The starting design is a 64-residue, three-helix minibinder aimed at a bacterial type-4 uracil-DNA glycosylase, an enzyme that removes uracil from DNA. Every structure and outcome here is a prediction, with no binding experiment behind it.

Target sequence: MADLFSRAVGNADAVLDALREEAAGCTLCPLYEPATQTVFGEGRAAAQIMLVGEQPGDQEDLAGEPFVGPAGQVLDECLDRAGIDRSNAYVTNAVKHFKFVQRGRRRIHEKPKVSEIDVCAKAWLAREREVVAPDLVIALGASAVRGITGKSGTIKSMRSDIRPIEGGSHLLVTVHPSYLLRIPDDEMREAETAAFVDDLRMGREFVAGLS

Starting binder: EERMAELLARYGAKLKKMKEPGDAPPILAEMIEAVLEKFPEVDEEKFRELVRENEEEIVKEARQ

Co-folded model of the target and the binder:
Amino acid sequence: MADLFSRAVGNADAVLDALREEAAGCTLCPLYEPATQTVFGEGRAAAQIMLVGEQPGDQEDLAGEPFVGPAGQVLDECLDRAGIDRSNAYVTNAVKHFKFVQRGRRRIHEKPKVSEIDVCAKAWLAREREVVAPDLVIALGASAVRGITGKSGTIKSMRSDIRPIEGGSHLLVTVHPSYLLRIPDDEMREAETAAFVDDLRMGREFVAGLS
Amino acid sequence: EERMAELLARYGAKLKKMKEPGDAPPILAEMIEAVLEKFPEVDEEKFRELVRENEEEIVKEARQ
Repeated sequence: MADLFSRAVGNADAVLDALREEAAGCTLCPLYEPATQTVFGEGRAAAQIMLVGEQPGDQEDLAGEPFVGPAGQVLDECLDRAGIDRSNAYVTNAVKHFKFVQRGRRRIHEKPKVSEIDVCAKAWLAREREVVAPDLVIALGASAVRGITGKSGTIKSMRSDIRPIEGGSHLLVTVHPSYLLRIPDDEMREAETAAFVDDLRMGREFVAGLS
Repeated sequence: EERMAELLARYGAKLKKMKEPGDAPPILAEMIEAVLEKFPEVDEEKFRELVRENEEEIVKEARQ
């Protein structure tokens, strides 16, 4: 009791690392089989902001790191514009394995089913949230909302608002950065990107105001 | 035991983020109640005593 107590309280990062190692062997849903590896969240315990996406993409699956592909580059640029240092945030996804269809040499992203989100989020995202204990969880897209809340909702109805959620954190909902990549019209894409940055900045200001 | 460690790590993270030392007592009180609720096999009196006797060390270790 005393040794476990002291070590767990004093080293939340080590507990998070142990959780990451456990997740590396996860076979709770079929997605593990075609994927290269589990892609767990990245960052330290006690991060004030947790960013939650949908799932790893092709580059993330190969690297074993979240948000390192094209959507990750958009996220990085927008976080910088919003004044959020990504290295101080905890970054993860609702689903920890890349879901795809093989088309020749390309692996084409496929949206996870609700059942896949629920199983994976209950197994890992809920425990990430428990250990990291963020002040603010930013849901990047509908899959993240499902993973965090267990409920479905539209981004349009939920974004640009900060609300309390179970477990003592607050929730901010916005678009997934991959949405911005798919907007063909330059003016519309720039407007949507600015709105995304405004949402992120709202989150930064919220956390700054807690002190 | 692993679930206990995850719960305790949560409060370690909260202690690490606190702004002032005076914030520690309510965080530790919340931790005690969460542990006792989730792990009914834990001896309440012994656990409260353990936390009380080690408060300064707990806070110190969490904030390293």

The binder's first helix lies along the target. Its L8, A9 and A13 rest on nonpolar side chains, its R10 hydrogen-bonds to the target's backbone, and its E6 and K17 form salt bridges with target R127 and D135, respectively. From the other helices, binder M31, F47 and I58 gather around target F5. Each candidate is built from the best design so far, called the parent, and all mutations are in the binder.

The first candidate, L8I in helix 1, is expected to reduce affinity. Leucine sits against target F5, A8 and V9, whereas the isoleucine version cannot be placed reliably. The two residues are the same size, so branching closer to the backbone may suit this helical site less well.

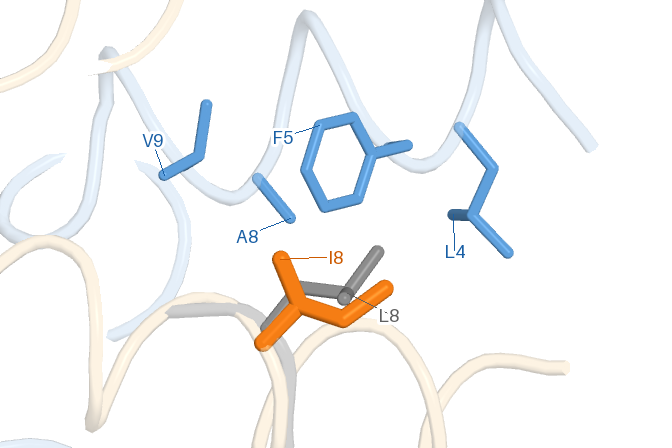
L8I near target F5, A8 and V9, with the old side chain gray, the new one orange and target residues blue. The close-ups each come from a single predicted structure, whose polar contacts are dashed; only those that persist from model to model count as bonds in the text.

R10H, in the same helix, is favored by the calculation and becomes the parent. Histidine keeps arginine's packing against target E130 and A133 and its hydrogen bond to the E130 backbone. Bonds to the backbone of target R129 and G167 disappear, and binder K16 leaves target A46, so the contacts alone don't explain the gain.

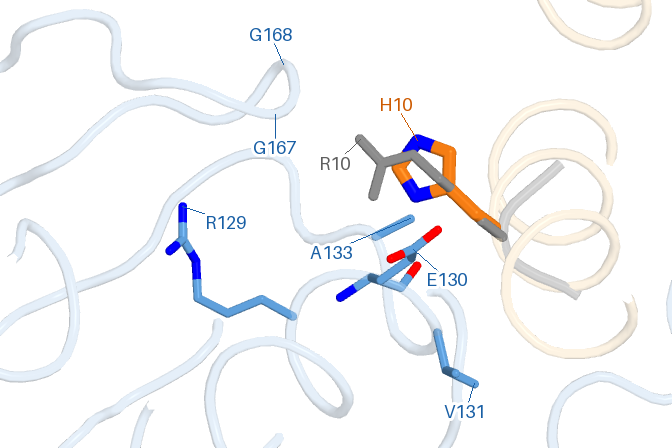
R10H beside target R129, E130, A133 and G167.

Pairing M4Q in helix 1 with A62L in helix 3 is predicted to diminish binding sharply. In the parent, M4 only grazes target L4, and A62 brushes target V9 and G10. The candidate has no dependable binding mode, and either mutation could be responsible.

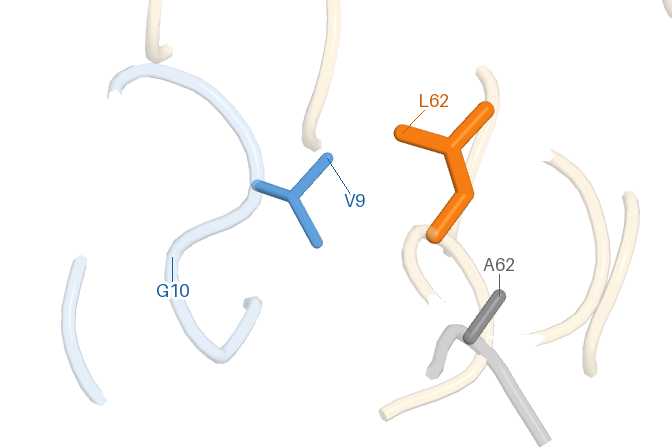
A62L next to target V9 and G10.

The combination of A9Q, K17E and F47W underperforms badly in silico, and its placement is uncertain. It disturbs three contact sites: A9 against target A12 and V15, K17 against target D135, and F47 against target F5. Crowding by the larger side chains and repulsion between the acids are both plausible.

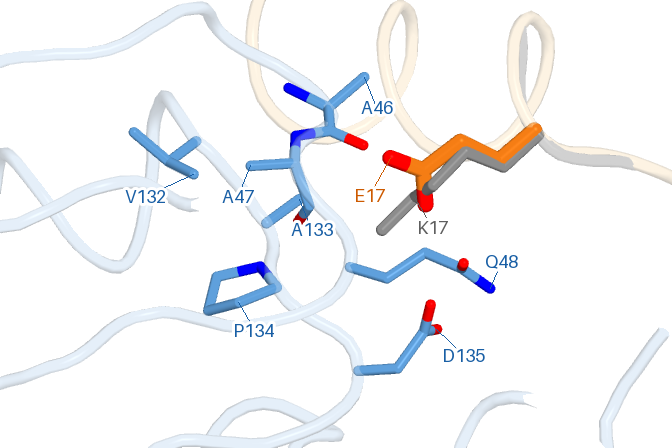
K17E laid onto the parent's pose, near target A46, A133 and D135.

K17S alone is strongly disfavored by the calculation, which finds no convincing fit. Lysine reaches from helix 1 to touch target A46, hydrogen-bond to the A133 backbone and pair with D135. Short, neutral serine probably cannot replace those links to the target's loops.

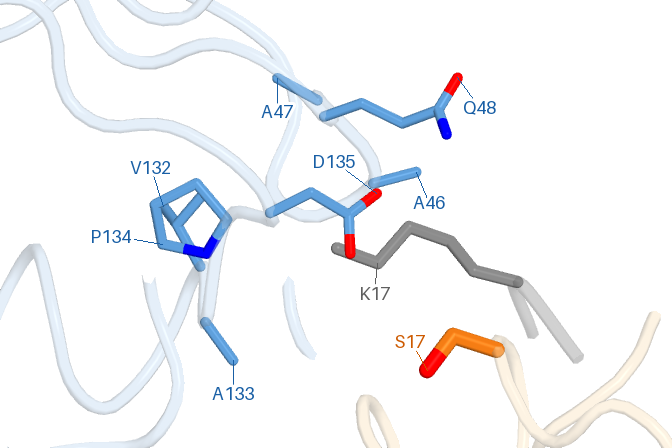
K17S with target A46, A133 and D135.

Together, E2L and K17R are predicted to boost binding, and both carry forward. Leucine, early in helix 1, removes a negative charge near target E22 and rests against target E130. Arginine retains the links to target A133 and D135 and adds a hydrogen bond to the A46 backbone, as its broad, donor-rich tip allows. Binder L50 also meets target A2. The credit cannot be divided between the mutations.

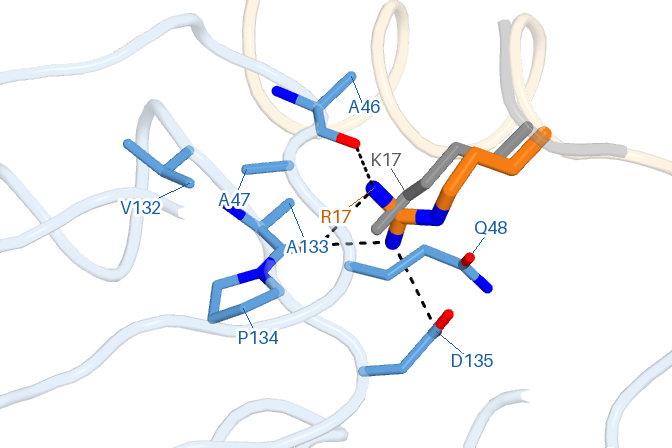
K17R among target A46, Q48, A133 and D135.

A candidate carrying E1N, G22S and E61L outperforms the parent in silico and replaces it. On helix 3, L61 lies against target S6 and G10, where glutamate hardly reached G10. N1 gives up a backbone hydrogen bond to target R127, and position 22 makes no lasting contact either way. Binder L2, R3 and M4 gain packing on target A18, R127 and L4, respectively, while a few other contacts lapse. The new leucine may help, but it is not tested alone.

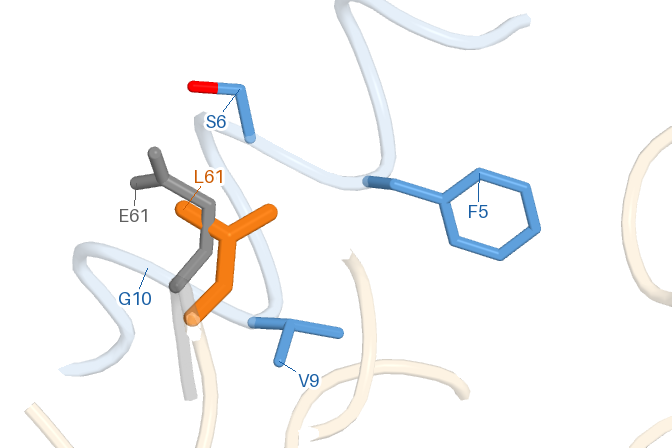
E61L alongside target F5, S6 and G10.

A5L in helix 1 is expected to enhance affinity, and it is kept. Alanine touches only target V15, while leucine also reaches target R7 and A8, and binder L61 picks up target F5. The larger nonpolar side chain seems to fill space that alanine leaves open.

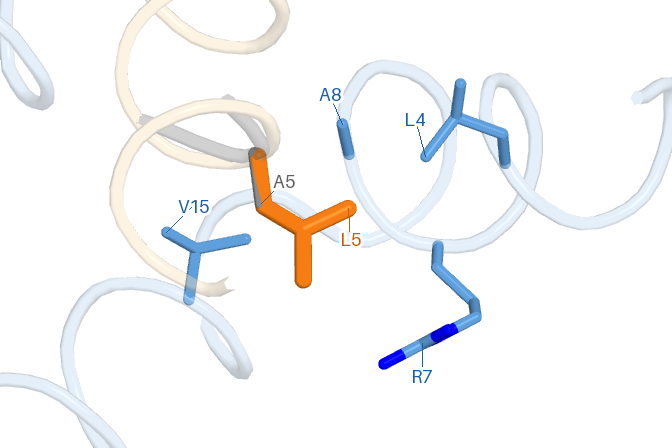
A5L facing target R7, A8 and V15.

With L8R, G12V and M31W, predicted binding drops steeply. V12 and W31 gain packing on target A8 and F5, but R8 abandons leucine's contacts with target L4, F5 and A8 and merely skims N11. Binder L5 and H10 lose contacts too. Putting a charge at this greasy patch is a likely contributor.

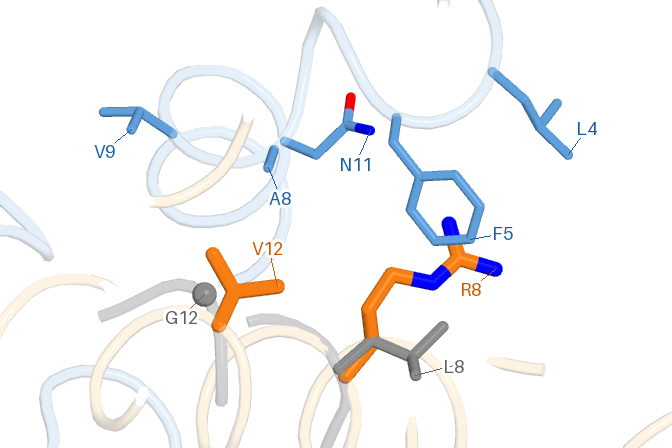
L8R and G12V around target L4, F5, A8 and N11.

L2P plus A9R is heavily disfavored, leaving no trustworthy model of the complex. In the parent, L2 touches target A18 and A9 sits against target A12. Proline may disturb the start of the helix, and arginine may be too bulky for alanine's place.

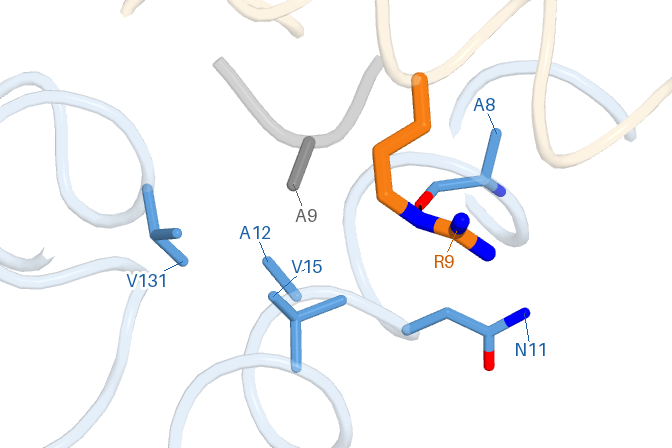
A9R near target A8, A12 and V15.

The trio R3E, H10V and K38R is expected to reduce affinity greatly. The parent's R3 leans on target R127 despite their like charges, while its H10 bonds to the backbone of target E130 and its K38, on helix 2, pairs with that residue's side chain. The candidate cannot be positioned with confidence, so the cause stays unclear.

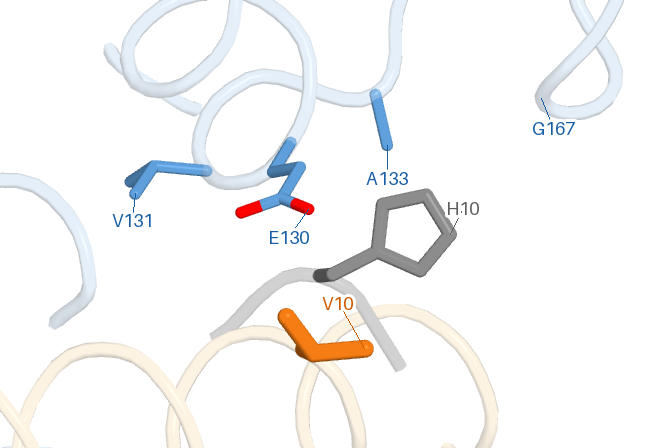
H10V beside target E130 and A133.

R3W, L7V and G12L, all in helix 1, underperform by a wide margin in silico. Tryptophan replaces the arginine lying against target R127, while the original L7 and G12 only brush target E130 and V9. Added bulk might obstruct the helix's approach, though no reliable structure emerges to show it.

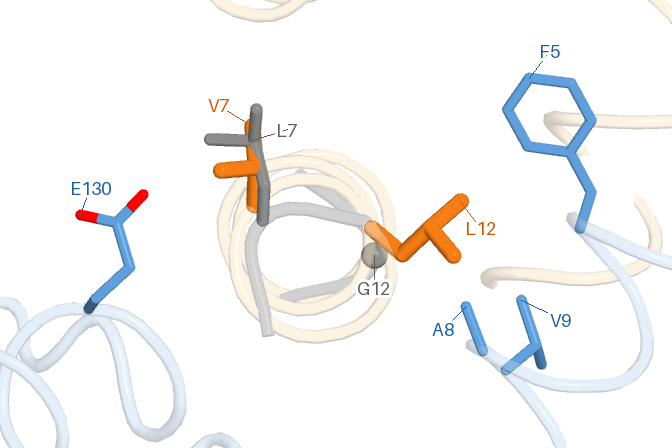
G12L and L7V with target V9 and E130.

On its own, E6I is predicted to diminish binding. Isoleucine nestles against target L19, R127, E130 and V131, but the salt bridge to R127 is gone, and binder L2 and R3 lose their packing. Nonpolar contact apparently does not make up for what glutamate provides here.

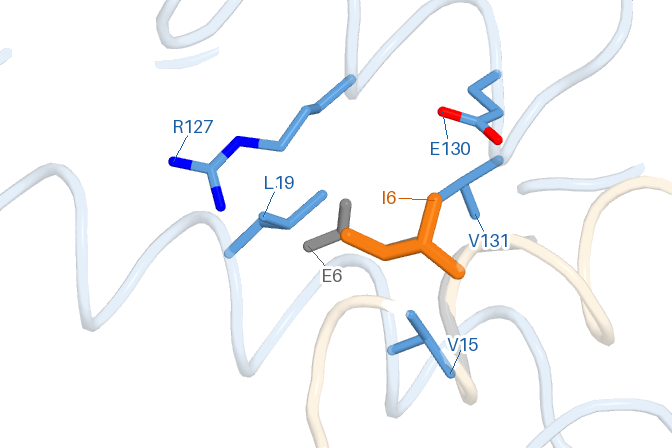
E6I among target L19, R127, E130 and V131.

Combining L5I, E6N and L50V is strongly disfavored by the calculation. I5 trades target R7 for L4, N6 keeps only target V131, and V50 on helix 3 holds target M1 but loses F5. Binder L2 and R3 again disengage. Both the missing salt bridge and the thinner packing could matter.

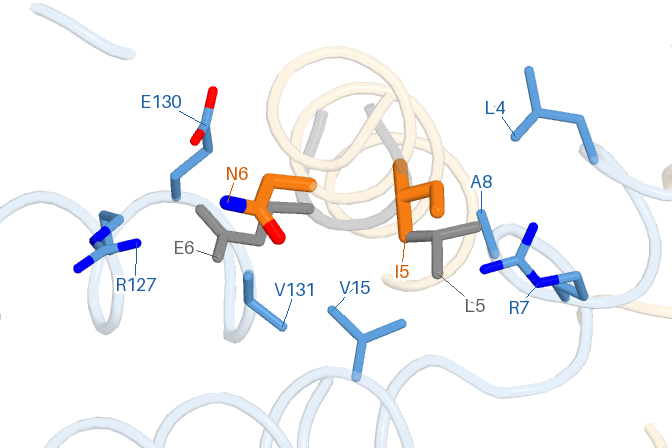
E6N and L5I near target A8, V15, R127 and V131.

L7E with H10K is expected to weaken affinity substantially. E7 brings a negative charge close to target E130, and K10 touches that residue without histidine's backbone hydrogen bond or its contact with target A133. Binder L5, A13 and L61 each lose a contact as well, suggesting a wider shift in the fit.

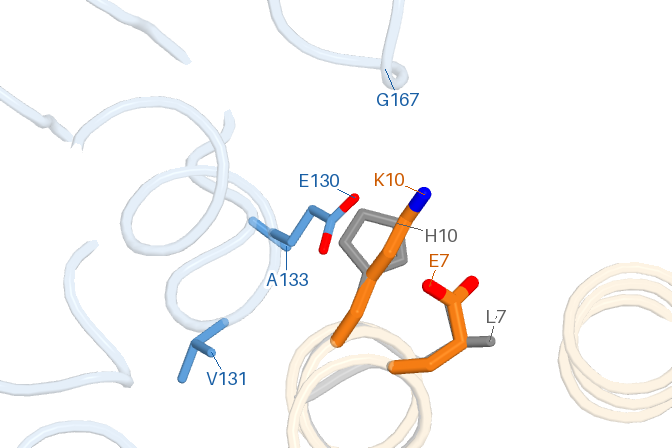
H10K and L7E around target E130 and A133.

The candidate with L5R, E6D and K19S falls far below the parent in silico. R5 gains a salt bridge to target E22, but approaches the positive R127 and leaves R7 and A8. D6 still pairs with target R127 yet loses V15, and S19, in a loop, drops lysine's hydrogen bond to the backbone of target L210. The extra charge pair does not appear to offset these losses.

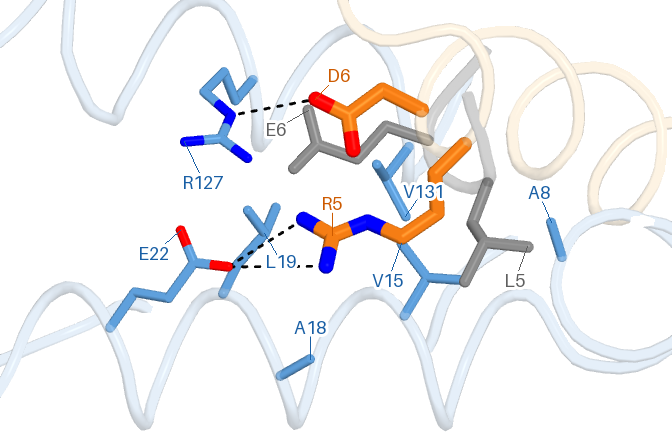
L5R and E6D with target V15, E22 and R127.

The best design overall is the parent established by A5L. It carries E1N, E2L, A5L, R10H, K17R, G22S and E61L, has a confidently modelled interface, and is predicted to bind far better than the start.

Final binder: NLRMLELLAHYGAKLKRMKEPSDAPPILAEMIEAVLEKFPEVDEEKFRELVRENEEEIVKLARQ

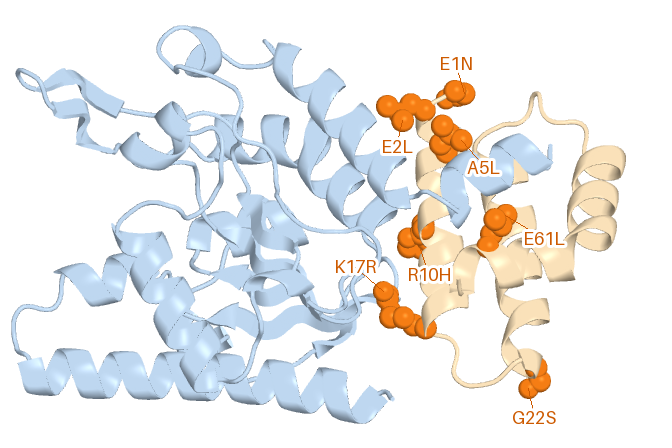
The final complex, with the target pale blue, the binder pale orange and side chains that differ from the start as orange spheres.

Against this target, the predictions favor nonpolar cover for the N-terminal stretch around target F5, A8 and V15. Leucine beats alanine at binder position 5 and isoleucine at position 8, while binder F47, L50, I58 and L61 enclose target F5. Small alanines at binder positions 9 and 13 sit close against the surface.

Beside that patch, the favored design uses specific polar contacts: glutamate at position 6 for target R127, histidine at 10 for the backbone of target E130, and a long, positive side chain at 17 for target D135 and the nearby backbone. Single mutations argue against isoleucine at 6 or 8 and especially serine at 17. More tentatively, since they appear only in combinations, the predictions discourage charges at 5 or 8, an acid at 7, and added bulk at 9 or 12.